Mutations in a nanobody against a Brevundimonas RelE/ParE family toxin

The binder covers a surface made of the target's N-terminal tail and first strand, a neighbouring helical face, and the loop just beyond that face. Nonpolar side chains lie here among arginines and a glutamate. The target is a type II toxin-antitoxin system RelE/ParE family toxin from an unclassified Brevundimonas, and the binder is a 121-residue nanobody.

Target sequence: MPLRLVVAPLAQSQIDVILRTSTVDFGEAAGARYRMLLASAFRLLAEHPTHAVSRSLSLDHETVRLFHLRHARHLMTPRDRVASPRHVIAYRHDDLRIEIAQVLHDRMDIPARLR

Starting binder: QVQLQESGGGLVQAGGSLRLSCAASGRTDGINAMGWFRQAPGKEREFVAAIGWIIGRTNYADSVKGRFTISRDNAKNTVYLQMNSLKPEDTAVYYCAAERLTVNFREEYYWGQGTQVTVSS

All structures and binding effects are computed with a model, and none is measured. Residues are numbered sequentially along each chain, without an antibody numbering scheme. Each candidate is made from the parent, the best design so far.

In the starting model, the binder's CDR1 loop meets target P2 and R43. CDR2 reaches target M1, R43, L44 and H48, and its backbone hydrogen-bonds to target E47. CDR3 spans the target's strand at R4 and L5 and its helices at I15 and from R35 to R43.

Candidate 1. A50G and G52T both change CDR2. In the parent, A50 rests against target M1, while G52 only grazes target E47. If this pair is applied to the binder, predicted binding stays about flat, and the parent is kept. T52 contacts target M1, P2 and E47 and hydrogen-bonds to the last, and binder I31 and I54 also gain contacts. However, binder G50 and F47 lose hold of target M1, and the backbones of binder G56 and L57's position, still R57 here, release target E47. The gains and losses may cancel.

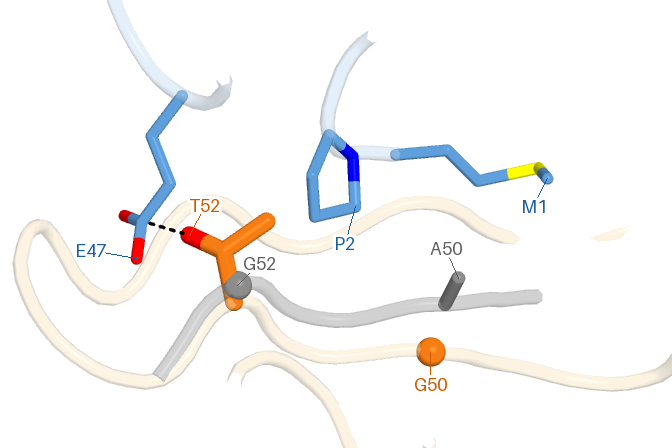
G52T and A50G are shown near target M1, P2 and E47, with old side chains in gray, new ones in orange and target residues in blue. Here and below, any dashes link polar atoms that lie close in one sampled model; the discussion ignores those that don't recur across predictions.

Candidate 2. G30E puts an acidic side chain in CDR1, where the glycine hardly reaches target R43. Of the two, the parent and the G30E variant, the better predicted binder is the variant, which becomes the parent. E30 lies against target R43 and forms a salt bridge with it, so charge pairing is a likely source of the gain. Elsewhere, binder R57 trades a hydrogen bond to the backbone of target E47 for packing and a hydrogen bond with target H48.

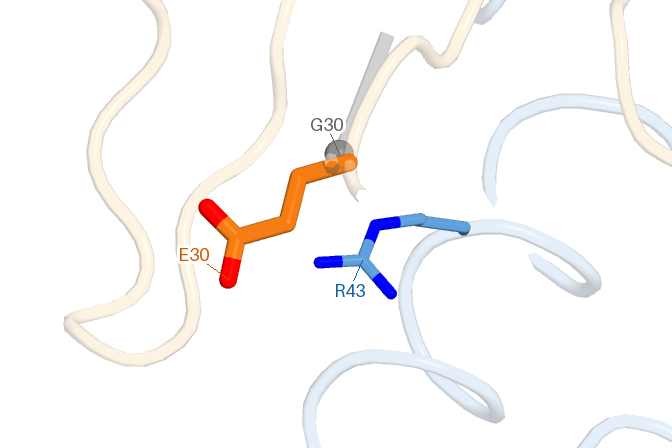
G30E is shown beside target R43.

Candidate 3. N32K in CDR1 comes with R57L in CDR2. N32 touches target P2 and R43, and R57 contacts and hydrogen-bonds to target E47 and H48. In this binder, the pair boosts predicted binding, and both mutations carry forward. K32 keeps the old contacts and adds a hydrogen bond to the backbone of target L3. L57 keeps its packing and its backbone bond to target E47, but not the bond to target H48. Binder E30 loses its salt bridge, so the improvement does not depend on that bridge. Lysine's reach or leucine's nonpolar surface may help, but their effects are not separated.

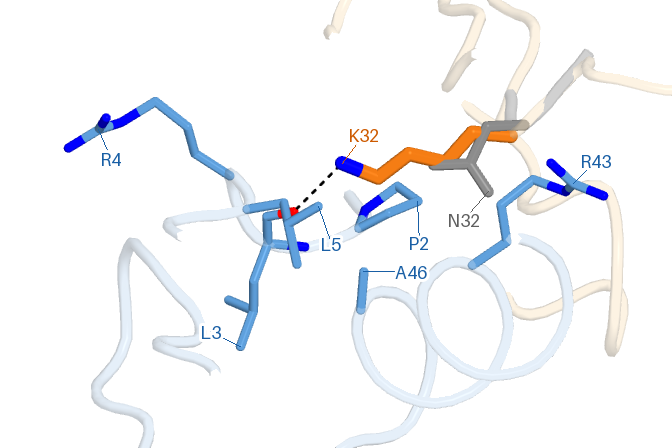
N32K is shown among target P2, L3, R4, L5, R43 and A46.

Candidate 4. I31Y enlarges a CDR1 residue that only brushes target R43. I55G removes a CDR2 side chain lying against target L44, E47 and H48, at a position whose backbone also bonds to target E47. If both are applied, binding is expected to fall sharply, so the parent stays. The model finds no reliable placement for the variant. Glycine may loosen CDR2, or tyrosine may crowd CDR1, but there are no contacts to check either idea against.

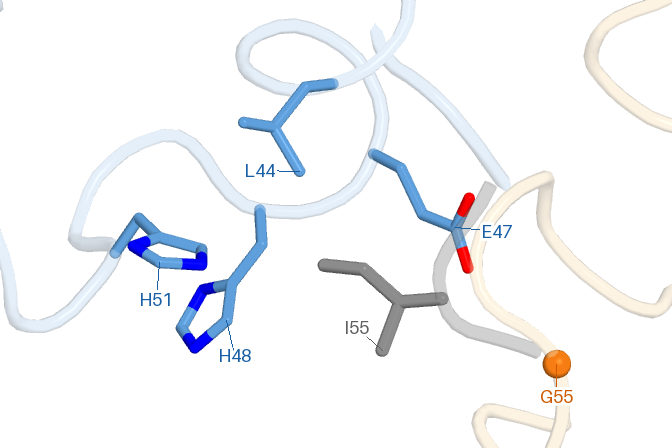
I55G is overlaid on the parent's pose near target L44, E47, H48 and H51.

Candidate 5. I55V shortens the CDR2 residue that touches target L44, E47 and H48. N59W, in the same loop, replaces an asparagine that hydrogen-bonds to the backbone of target M1. Between parent and variant, the better modelled binder is the variant, and it becomes the parent. V55 retains only its packing and backbone bond with target E47, while W59 exchanges the hydrogen bond for packing against target M1 and P2. A broad aromatic ring plausibly suits these nonpolar residues, although valine may also contribute.

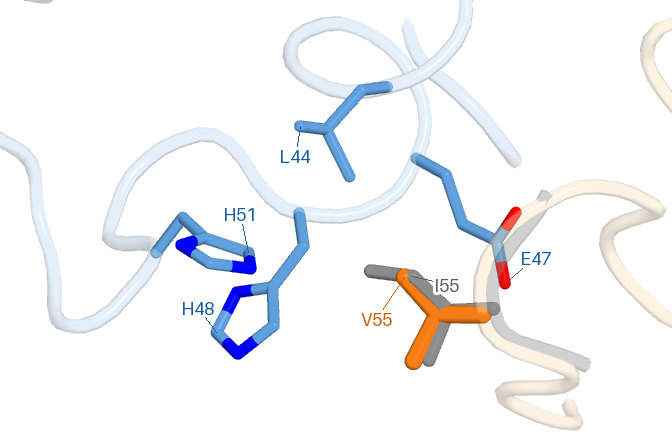
I55V is shown with target L44, E47, H48 and H51.

Candidate 6. G52H adds a ring at a CDR2 position that has only marginal contact with target E47. In this binder, the mutation greatly reduces predicted binding and is dropped. No dependable bound structure emerges. Threonine is tolerated here alongside A50G in candidate 1, so glycine is not always required, but histidine may be too bulky for the space.

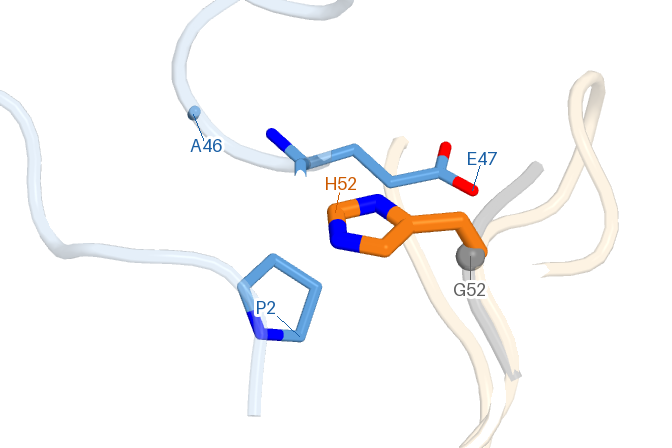
G52H is overlaid on the parent's pose beside target P2, A46 and E47.

Candidate 7. V55T adds a hydroxyl where CDR2 packs against target E47, and V103L lengthens a CDR3 residue touching target R35 and M36. If these are applied, computed binding goes down, and neither is kept. T55 gains a hydrogen bond to target E47, and L103 gains a backbone bond to target R35. Meanwhile, binder G56 and L57 lose their backbone bonds to target E47. The new bonds may not repay the disturbance to the loop around that glutamate, though either mutation could be responsible.

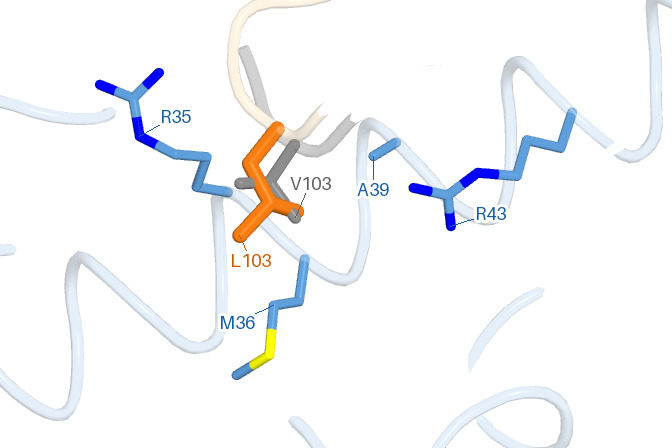
V103L is shown with target R35, M36, A39 and R43.

Candidate 8. T102W places a large aromatic group in CDR3, where threonine just skims target A39 and R43. Of parent and variant, the parent is by far the better predicted binder and is retained. The variant cannot be placed with confidence. Light contact need not mean spare room, and the threonine may help shape the loop for its neighbours.

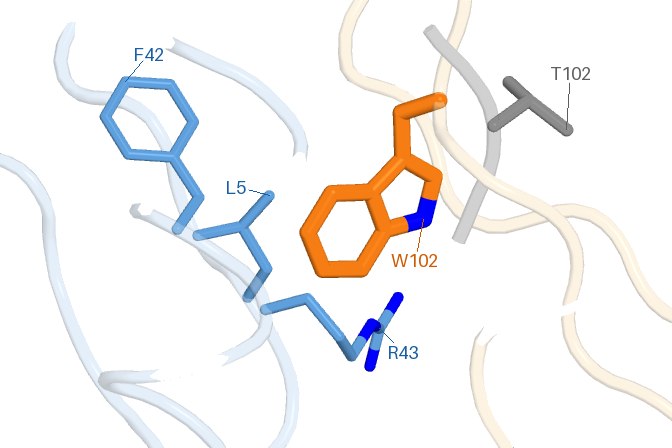
T102W is shown near target L5, F42 and R43.

Candidate 9. I31V and L57V trim side chains in CDR1 and CDR2. I31 scarcely meets target R43, whereas L57 rests on target E47 and H48. In this binder, the pair reduces modelled binding and is set aside. V31 makes a backbone hydrogen bond to target R43. V57 holds on to target E47 but loses target H48, which binder V55 now touches. Leucine's longer reach may matter, although a cost from I31V cannot be excluded.

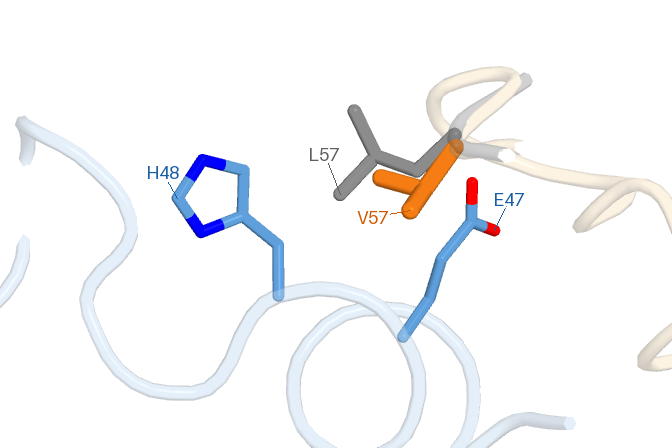
L57V is shown beside target E47 and H48.

Candidate 10. E107Y replaces a CDR3 glutamate that lies along target R4 and L5 and hydrogen-bonds to the latter's backbone. If it is applied, binding is predicted to drop steeply, and the parent stands. The bound arrangement is uncertain. A carboxylate suits a strand backbone next to an arginine, and the larger, neutral tyrosine probably cannot reproduce that fit.

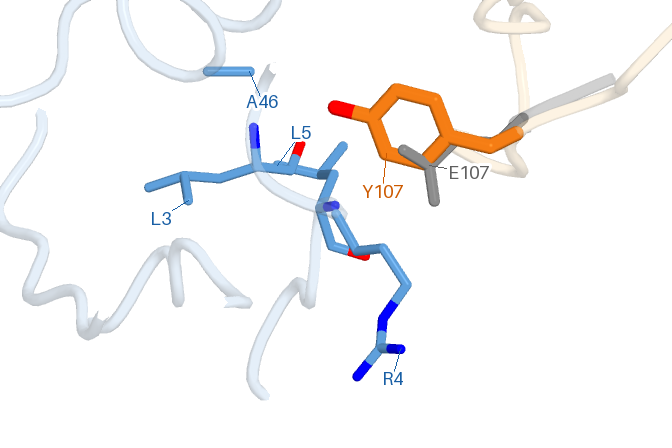
E107Y is overlaid on the parent's pose with target L3, R4, L5 and A46.

Candidate 11. K32F changes the CDR1 lysine that touches target P2 and R43 and bonds to the backbone of target L3. W59N restores the starting residue where tryptophan covers target M1 and P2. Of the two designs, the parent is expected to bind much better, so it remains. F32 keeps only target R43. N59 contacts target M1 and bonds to its backbone but misses target P2. In CDR3, binder L101 loses target F42, and binder E107 stops packing against target L5. Both mutations loosen the hold on the target's N-terminus, which may explain their joint cost.

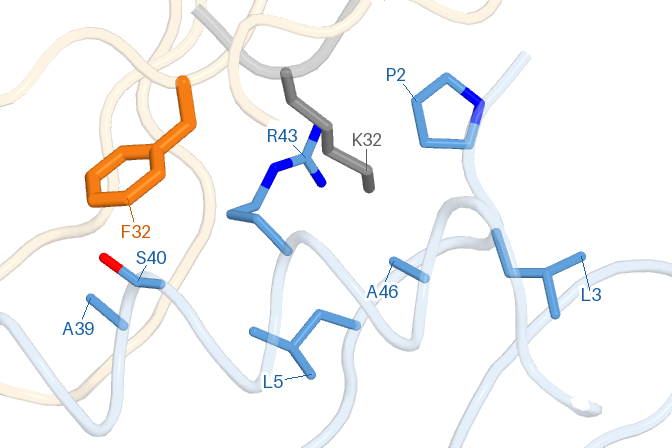
K32F is shown amid target residues including P2, L3, L5 and R43.

Candidate 12. G52S and I54M both alter CDR2. G52 sits at the fringe of target E47, while I54 packs against target R43, L44 and L75 and bonds to target E47 through its backbone. In this binder, the pair strongly reduces computed binding and is discarded. The model gives no trustworthy complex. Serine could restrict the turn, or flexible methionine could fit less well than isoleucine, and the result does not distinguish them.

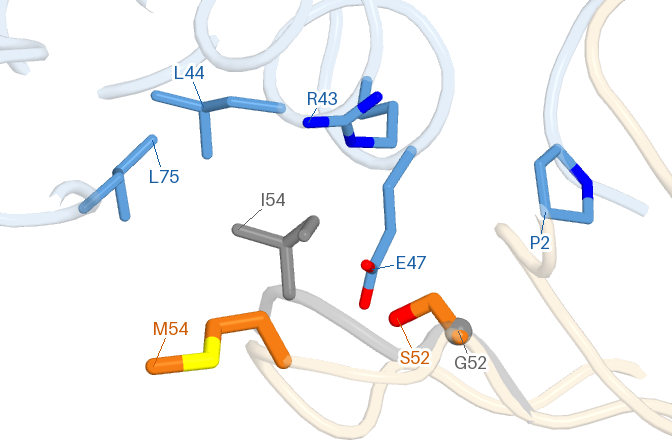
I54M and G52S are overlaid on the parent's pose near target P2, R43, L44, E47 and L75.

Candidate 13. L101V shortens a CDR3 leucine that nestles against target L5, F42 and R43 and makes a backbone hydrogen bond to that arginine. If it is applied, expected binding goes far down, leaving the parent in place. No clear binding geometry is found. Valine is also nonpolar, but it branches nearer the backbone and probably cannot reach as far between the target's strand and helix.

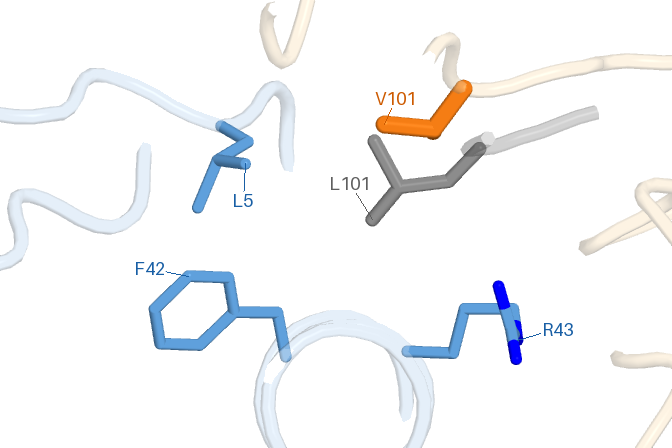
L101V is overlaid on the parent's pose with target L5, F42 and R43.

Candidate 14. I54F puts an aromatic ring where the CDR2 isoleucine meets target R43, L44 and L75. Between the two, the parent is the much stronger predicted binder and is kept. F54 preserves contact with target R43 and L75 and the backbone bond to target E47, but loses target L44. This patch seems to call for a particular shape as well as a nonpolar surface.

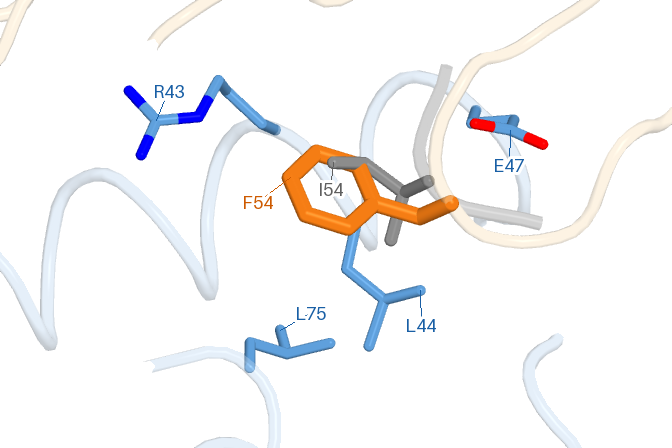
I54F is shown with target R43, L44, E47 and L75.

Candidate 15. W59E and T102D introduce acids into CDR2 and CDR3. W59 lies over target M1 and P2, and T102 lightly touches target A39 and R43. In this binder, the pair cuts predicted binding severely and is not adopted. E59 touches target M1 and bonds to its backbone but loses target P2, while binder A50 gains contact with target M1. D102 has no persistent partner. Lost aromatic cover would agree with candidate 11, although the aspartate may also unsettle CDR3.

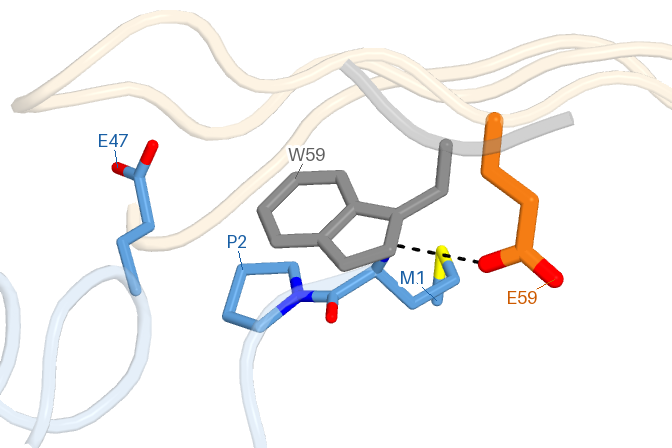
W59E is shown near target M1, P2 and E47.

Candidate 16. V55D changes the CDR2 valine that rests on target E47. F105L removes a CDR3 ring seated among target I15, L38, A39 and F42. If both are applied, modelled binding falls a long way, and the parent is unchanged. The variant has no well-defined placement. Aspartate may repel target E47, and leucine may underfill the nonpolar patch, but neither effect is isolated.

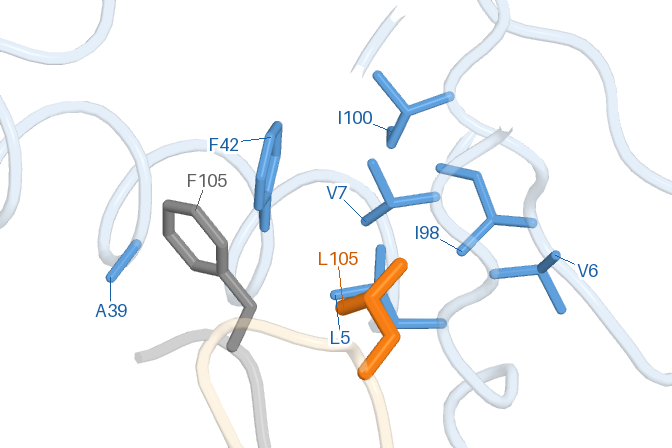
F105L is overlaid on the parent's pose among target residues including L5, A39 and F42.

Candidate 17. N104W replaces a CDR3 asparagine that hydrogen-bonds to target R35. Of the two, the parent is the better computed binder by a wide margin, so it stays. The model cannot settle on a complex for the variant. Tryptophan lacks the amide oxygen that can accept a bond from arginine, and its bulk may also displace the loop.

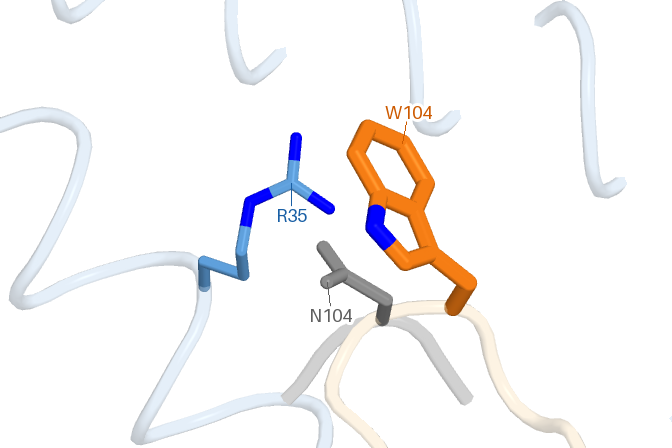
N104W is overlaid on the parent's pose beside target R35.

Candidate 18. G52S and W53S put adjacent serines in CDR2. G52 makes little contact with target E47, while the backbone of W53 hydrogen-bonds to it. In this binder, the pair greatly lowers expected binding and is dropped. There is no reliable structure to explain why. The tryptophan may support the loop's shape, but G52S also appears in candidate 12 and could account for both losses.

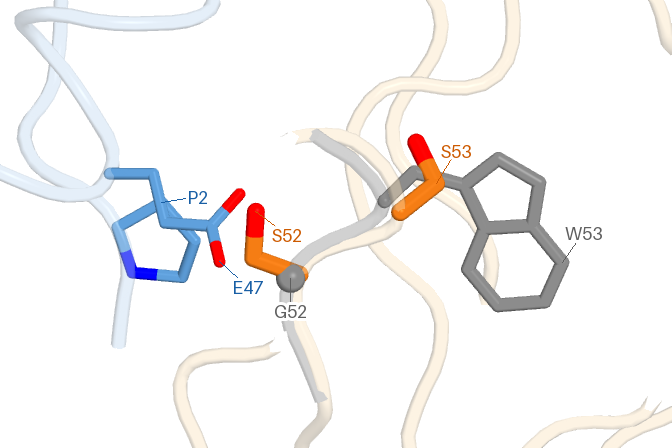
W53S and G52S are overlaid on the parent's pose near target P2 and E47.

Candidate 19. I54D places a charge at the CDR2 position that contacts target R43, L44 and L75. If it is applied, predicted binding goes down sharply, and the parent is retained. D54 keeps target L44 and the backbone bond to target E47, but loses target R43 and L75. Its carboxylate also sits close to that of target E47, so repulsion probably adds to the loss of packing.

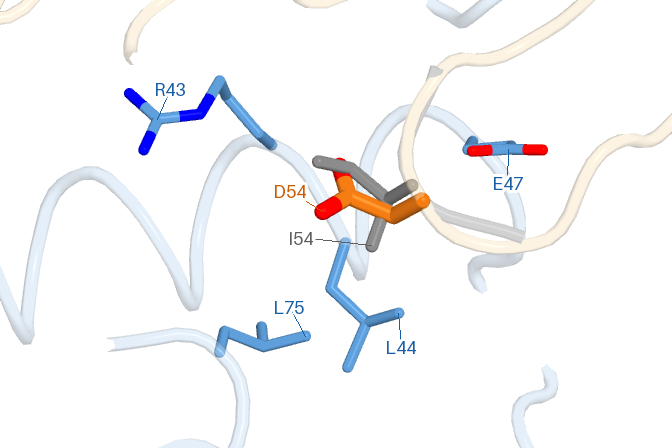
I54D is shown with target R43, L44, E47 and L75.

The best design overall is candidate 5, which carries G30E, N32K, I55V, R57L and N59W. It is predicted to bind far better than the starting design, and its interface is modelled with confidence.

Final binder: QVQLQESGGGLVQAGGSLRLSCAASGRTDEIKAMGWFRQAPGKEREFVAAIGWIVGLTWYADSVKGRFTISRDNAKNTVYLQMNSLKPEDTAVYYCAAERLTVNFREEYYWGQGTQVTVSS

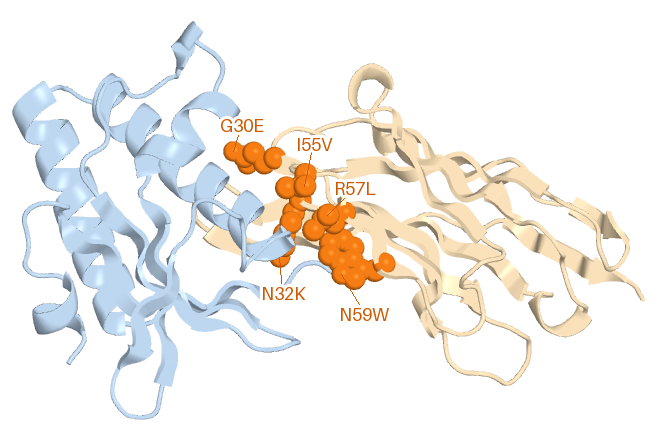
The whole final complex is shown with the target in pale blue, the binder in pale orange and the side chains that differ from the start as orange spheres.

Against this target, the predictions favor a CDR2 whose backbone, from W53 to L57, hydrogen-bonds to target E47. Its side chains do best with isoleucine at 54 against target R43, L44 and L75 and, on evidence from paired mutations, with valine at 55 and leucine at 57. At the target's N-terminus, the favored design has an aromatic W59 over target M1 and P2 and a long donor, K32, reaching the backbone of target L3, though neither is tested alone. Glutamate is preferred to glycine at binder position 30, beside target R43.

In CDR3, the predictions favor keeping leucine at 101 between strand and helix, a small polar N104 for target R35, and an acidic E107 along the target's strand. Binder F105 covers the nonpolar helical patch, although its replacement is tested only in a pair. The predictions argue against bulky rings at binder positions 52, 54, 102, 104 and 107, a shorter side chain at 101, negative charge close to target E47, and new contacts that come at the expense of the backbone bonds to that glutamate.